The target is a DUF1893 domain-containing protein from Candidatus Bathyarchaeota archaeon.

Target sequence: MSQLIKELERKGLSLLIYREGEAIYSSSEGGVIPLLRAVDLIGLEGLRGSVVADKVIGKAAALLIIYFQASEAHAILISSQAREVFLKRGLKHSYRRETLQILNRDGSDICPFEKLVMDINEPEEAYRRIRAQNSGSRQF

Starting minibinder: QEEKIIKKLEKLIKKYYKVLKKHFHHHHYYFYYYYNGDEDYYKFLKALNILNNIYYNLKYGDGGDDYGDYDYERYEKIIKKAEKILKKFQ

Structure prediction before any mutation:
Amino acid sequence: MSQLIKELERKGLSLLIYREGEAIYSSSEGGVIPLLRAVDLIGLEGLRGSVVADKVIGKAAALLIIYFQASEAHAILISSQAREVFLKRGLKHSYRRETLQILNRDGSDICPFEKLVMDINEPEEAYRRIRAQNSGSRQF
Amino acid sequence: QEEKIIKKLEKLIKKYYKVLKKHFHHHHYYFYYYYNGDEDYYKFLKALNILNNIYYNLKYGDGGDDYGDYDYERYEKIIKKAEKILKKFQ
Repeated sequence: MSQLIKELERKGLSLLIYREGEAIYSSSEGGVIPLLRAVDLIGLEGLRGSVVADKVIGKAAALLIIYFQASEAHAILISSQAREVFLKRGLKHSYRRETLQILNRDGSDICPFEKLVMDINEPEEAYRRIRAQNSGSRQF
Repeated sequence: QEEKIIKKLEKLIKKYYKVLKKHFHHHHYYFYYYYNGDEDYYKFLKALNILNNIYYNLKYGDGGDDYGDYDYERYEKIIKKAEKILKKFQ
């Protein structure tokens, strides 16, 4: 699905979600928060079977994508932990580049959401933990 | 300034993957480890990870995160250090 990644790049997006051949969600914001918003606005049933194109997929994003039962995930940059999640769960995926870990902006430490899910392997638990950490901004 | 740093990162990352592909593709992992020690290989992989992260964050930007503005002086220091690390494997 390199065409979705190309569309994401052309439109300056960080997240693009398709279902049944139509775009159902997009965001120019990076990170996992747009994925949480997609769950809230569209719901699990609406996201089931979707195709996700994301600029950067770390383990936190990967677990959320599994949680809402996407059929495919495509990244520009993927972390090794995210790739392992997709492989273990049998999710069809692609990426342009793999890197060891997703870091903060200045490269000094691991991204906070990646730290949060470091030892979590169950998608539902990851969803609850990520949502709880973002509780101060649950307004949609 | 930002575009200059992005160009440096693209070039440097390309060189890193060329080295990585050569060593993994030819199954020289043990020689690579033995010749430079475990610490040098670890530093190489860690440097590549940092380069990938700052490059993609800078090129694709996420906007209003809590990390503030990009520290271009820090990025130049990271690039310089990564160049020194790469030199050990060429």

All structures and effects here come from computation, and none was measured in an experiment.

### Candidate 1

Q: The starting design is our template, the best so far. Its N49 hydrogen-bonds to target T99, L100 and Q101, Y56 rests on target I76 and L77, and I78 grazes target D106. What if we swap N to W at position 49, Y to W at 56 and I to N at 78?

A: The candidate ranks far lower and is dropped. No reliable binding pose emerges. Tryptophan probably cannot reproduce N49's hydrogen bonds, but any of the swaps could be responsible.

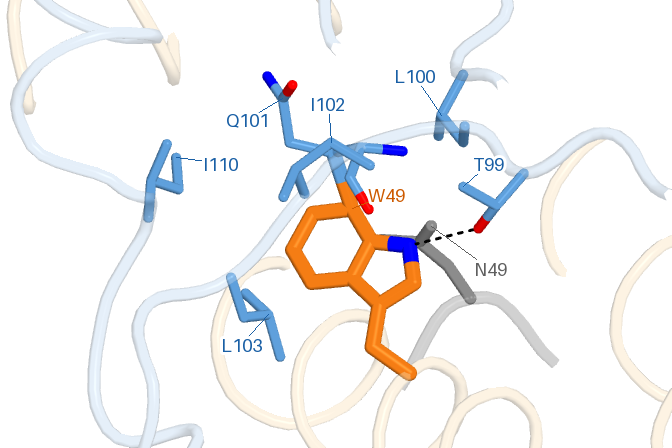
N to W at 49 near target T99, L100 and Q101, with the old side chain gray, the new orange and the target blue. Only one of the repeated predictions is pictured each time, with dashes for its possible hydrogen bonds; the text goes by what most predictions agree on, which may be fewer bonds.

### Candidate 2

Q: Binder Y17 contacts target R97 and E98, L45 brushes target L100, and N53 hydrogen-bonds to the target backbone at Q101 and L103. What about Y to S at position 17, L to I at 45 and N to E at 53?

A: The predicted effect is strongly negative, so the template stays. The binder's placement becomes uncertain. Glutamate lacks asparagine's hydrogen-bond donor, one possible cause among these swaps.

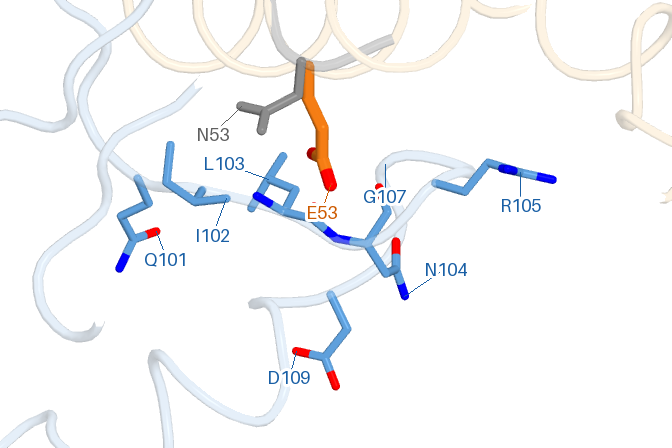
N to E at 53, overlaid on the template's pose near target Q101 and L103.

### Candidate 3

Q: Does binder Y56, lying against target I76 and L77, need its ring? Consider Y to L at position 56.

A: The rank is essentially unchanged, and we keep tyrosine. Leucine meets target K55, V56 and L77, suggesting that an aliphatic side chain serves this greasy patch equally well.

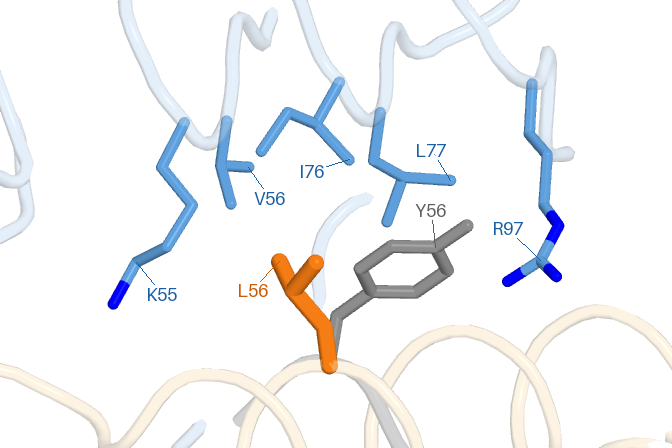
Y to L at 56 among target K55, V56, I76 and L77.

### Candidate 4

Q: Suppose Y to L at position 56 comes with Y to R at 17, replacing the binder ring on target R97?

A: The predicted effect is neutral, and neither swap is kept. The binder shifts: its R17 finds no lasting partner and L56 moves to target R97 and T99. New hydrogen bonds from binder N53 and N57 may offset those N49 loses.

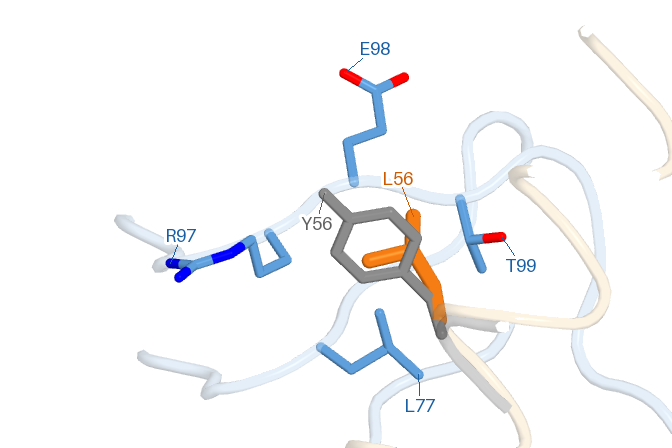
Y to L at 56 near target R97 and T99, with the old binder overlaid on the new pose.

### Candidate 5

Q: Binder N57 only skims target N104 and R105. What follows from N to R at position 57?

A: It ranks level with the template, which stays. Arginine hydrogen-bonds to target L103's backbone and leans on R105, but repulsion between like charges may cancel the gain.

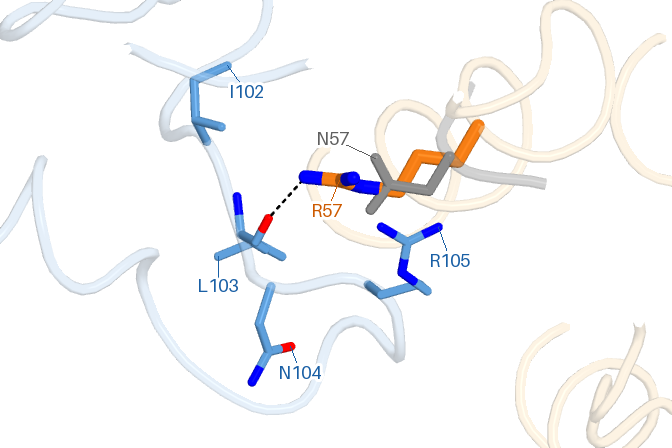
N to R at 57 beside target L103 and R105.

### Candidate 6

Q: Binder loop residue D62 forms a salt bridge with target R105. How does D to Y at position 62 fare?

A: This swap is predicted to strengthen binding and enters the template. Tyrosine lies against target N104 and R105, and both it and binder N57 hydrogen-bond to R105's backbone. That broader contact apparently outweighs the charge pair.

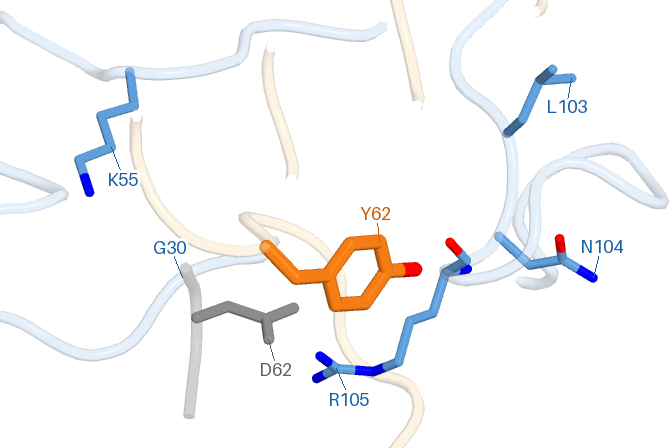
D to Y at 62 near target N104 and R105.

### Candidate 7

Q: In the same binder loop, D66 hydrogen-bonds with target R105. Can we swap D to S at position 66?

A: The candidate ranks lower and is set aside. With no dependable pose, we can only guess that serine holds the loop less well against the arginine.

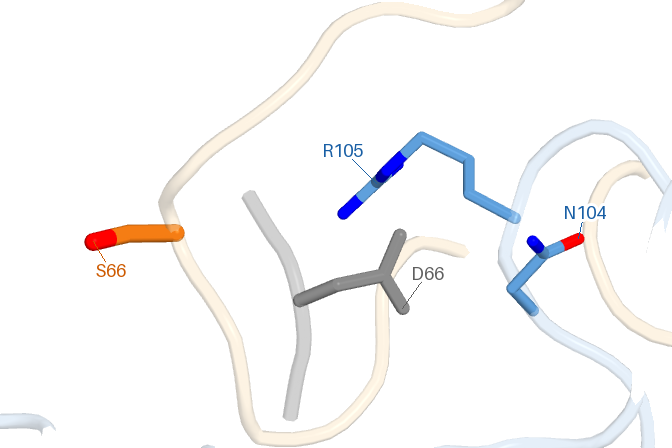
D to S at 66, overlaid on the template's pose by target N104 and R105.

### Candidate 8

Q: Binder N53 bonds to the backbone of target Q101 and L103, while Y62 covers target N104 and R105. What of N to Y at position 53 with Y to L at 62?

A: Binding is predicted to weaken sharply, and both are discarded. No convincing pose forms. Each swap removes a group that bonded to target backbone, so either could be the cause.

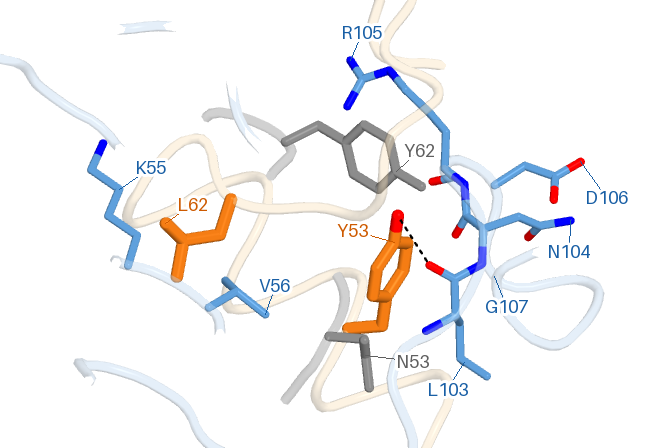
N to Y at 53 and Y to L at 62, with target L103, N104 and R105.

### Candidate 9

Q: Binder D65 hydrogen-bonds to the backbone of target V32 and I33 and touches F113. Does D to E at position 65 matter?

A: The predicted effect is negative, so aspartate stays. Glutamate makes no stable contact, and binder Y62 leaves target N104 and R105. With charge unchanged, the extra length is the likely problem.

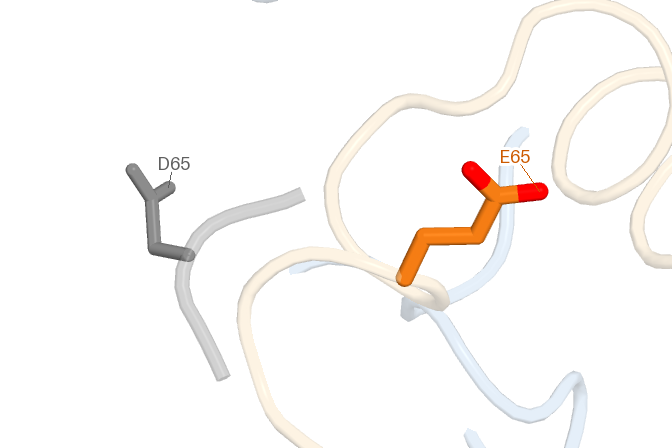
D to E at 65, with the old binder overlaid on the new pose and no target residue near enough to draw.

### Candidate 10

Q: Back at binder Y56, against target I76 and L77, what does Y to K at position 56 do?

A: It ranks much lower and is not kept. The pose is unresolved. Since leucine is tolerated, placing a charge on this hydrophobic patch is the probable cost.

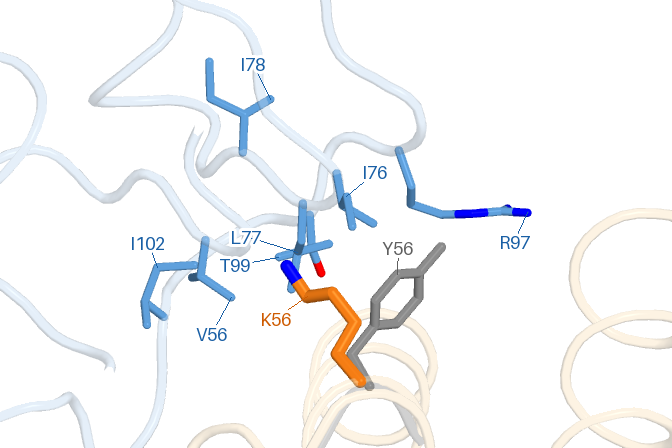
Y to K at 56, overlaid on the template's pose near target I76 and L77.

### Candidate 11

Q: Binder R74 and Y75 both touch target D106 and hydrogen-bond to the backbone of its loop. What if we swap R to Q at position 74 and Y to L at 75?

A: The pair is predicted to weaken binding, leaving the template as it is. Neither replacement keeps hold of the target, perhaps because both reach less far.

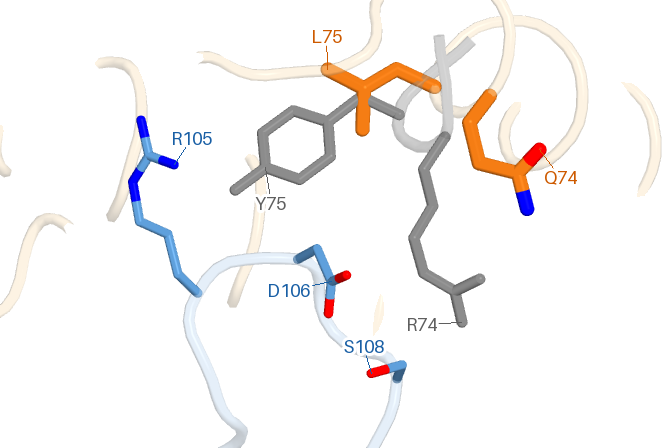
R to Q at 74 and Y to L at 75 by target R105, D106 and S108.

### Candidate 12

Q: Binder N52 hydrogen-bonds to target T99, one helical turn from Y56 on target I76 and L77. How about N to I at position 52 and Y to V at 56?

A: The predicted effect is strongly positive, and both join the template. Isoleucine sits on target T99 and valine on L77, while binder Y55 replaces Y17 against target R97. Compact nonpolar side chains plausibly seat the helix better, though neither swap is tested alone.

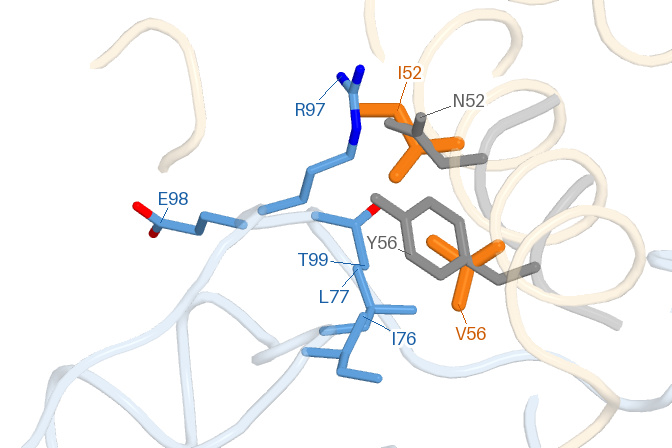
N to I at 52 and Y to V at 56 facing target L77, R97 and T99.

### Candidate 13

Q: Binder I50 rests on target L103. What happens with I to V at position 50?

A: The candidate ranks higher and becomes the template. Valine keeps that contact, binder I52 reaches target L77, and binder Y62 moves from target N104 and R105 to G30 and G31. Trimming a carbon may let the binder settle differently.

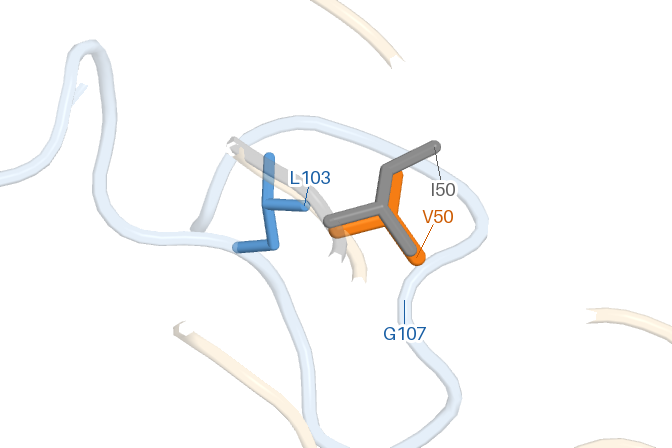
I to V at 50 near target L103 and G107.

### Candidate 14

Q: Binder D66 both hydrogen-bonds with and leans on target R105. What about D to G at position 66?

A: The predicted effect is sharply negative, so D66 remains. Glycine retains a backbone bond to target R105, but neighbouring D65 loses contacts with target G31 and V32. As with serine, losing aspartate probably loosens the loop.

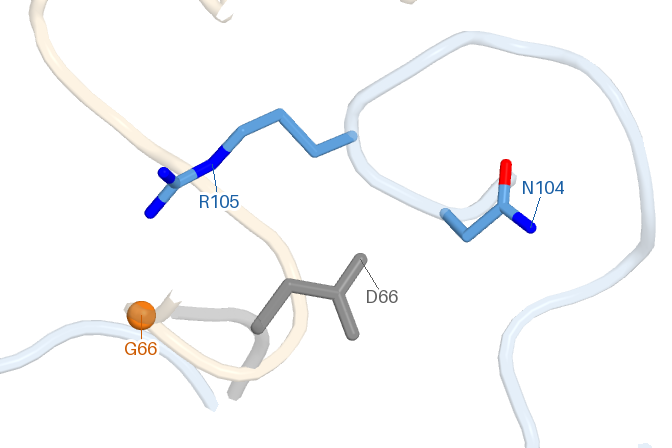
D to G at 66 beside target N104 and R105.

### Candidate 15

Q: Binder Y30 grazes target S80, R83 and E98, F44 has no regular partner, and G61 brushes target K55. What comes of Y to F at position 30, F to L at 44 and G to D at 61?

A: Together they are predicted to strengthen binding, and all are carried forward. Elsewhere, binder Y17 and I52 engage target R97, and binder Y34 meets target L100. The new residues themselves hardly meet the target, so their contacts do not explain the gain.

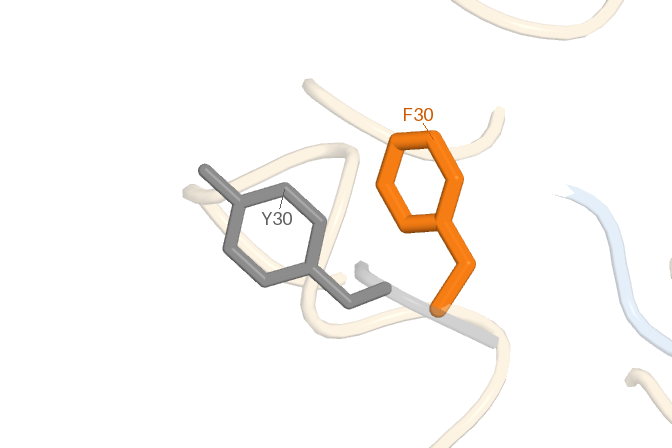
Y to F at 30, with the old binder overlaid on the new pose and no target residue within drawing range.

### Candidate 16

Q: Binder N57 now bonds to target R105's backbone, and D61 skims target K55. What if we swap N to E at position 57 and D to K at 61?

A: This ranks lower and is dropped. Glutamate gains a salt bridge with target R105 but loses the backbone bond, and binder Y62 and D65 slip from target G31. Lysine near target K55 may also be unfavorable.

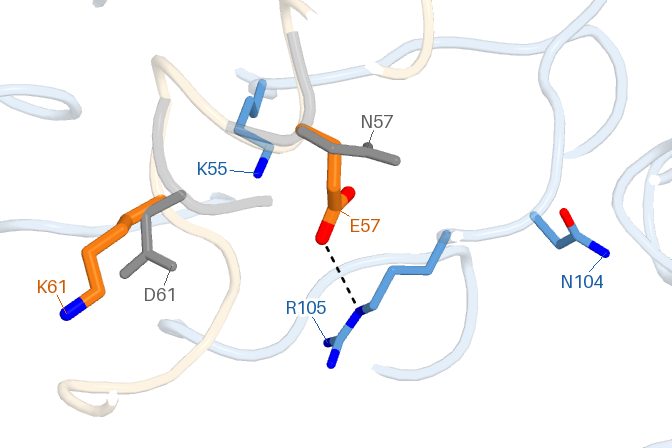
N to E at 57 and D to K at 61 near target R105 and K55.

### Candidate 17

Q: Binder Y35 touches target L100, Y62 spans target G30, G31, K55 and V56, and Y67 brushes target E29 and R105. What of Y to L at position 35, Y to N at 62 and Y to H at 67?

A: The predicted effect is negative, and the tyrosines stay. Binder L35 loses contact, N62 moves to target G12 and L13, and D65 leaves its backbone partners. A displaced loop may be responsible, though no swap is isolated.

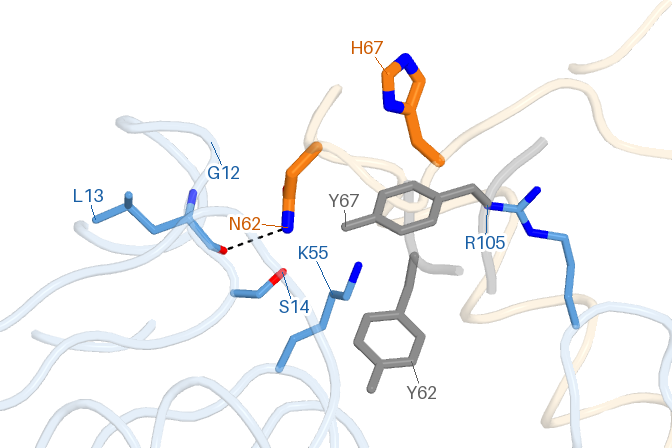
Y to N at 62 and Y to H at 67 with target G12, L13 and R105, the old binder overlaid on the new pose.

### Candidate 18

Q: Binder Y17 hydrogen-bonds to target R97. What does removing its hydroxyl, with Y to F at position 17, do?

A: The rank hardly moves, and tyrosine is retained. Phenylalanine makes no persistent contact, while binder Y55 replaces I52 against target R97. The hydrogen bond seems dispensable.

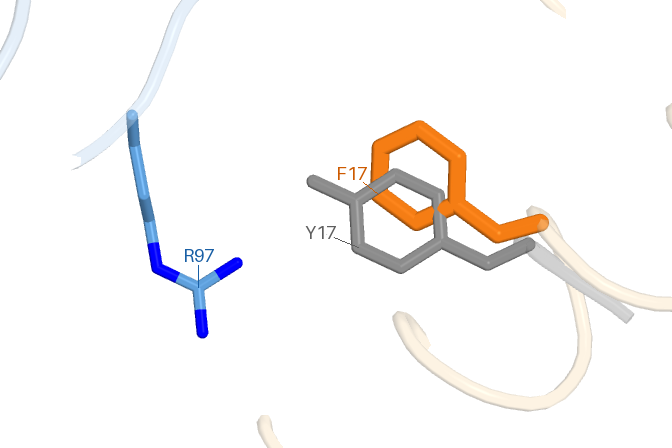
Y to F at 17 near target R97.

### What the predictions favor

The best design is candidate 15, which ranks far higher than the start and has a confidently modelled interface. It carries F30, L44, V50, I52, V56, D61 and Y62.

Final minibinder: QEEKIIKKLEKLIKKYYKVLKKHFHHHHYFFYYYYNGDEDYYKLLKALNVLINIYVNLKYDYGGDDYGDYDYERYEKIIKKAEKILKKFQ

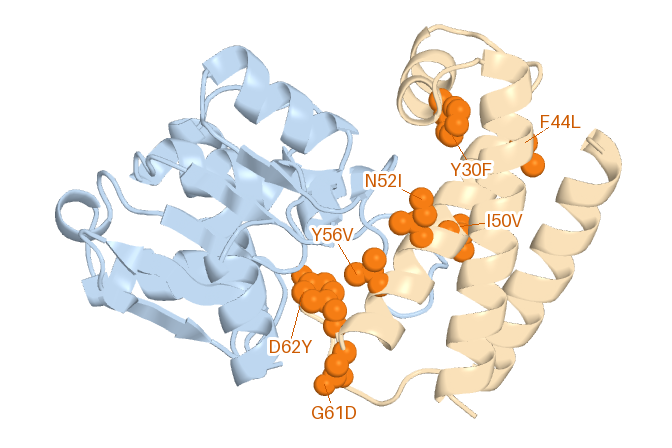
The final complex, with the target pale blue, the binder pale orange and side chains changed from the start as orange spheres.

On the binder's third helix, the predictions favor compact nonpolar residues: V50 on target L103, and I52 with V56 around target L77 and T99. Beside them, N49 and N53 offer amides to the target backbone from L100 to L103. Candidates replacing either rank far lower, though always with other swaps present.

In the binder loop, they favor tyrosine at 62, a short aspartate at 65 for the backbone of target V32 and I33, and aspartate at 66 by target R105. Binder R74 and Y75 supply long hydrogen-bonding side chains near target D106, while position 17 is more forgiving.

The predictions disfavor lysine at binder position 56, lengthening D65 and shrinking D66. A salt bridge to target R105 is no sure gain, since at both 57 and 62 the higher-ranked design has a neutral residue bonding to target backbone instead.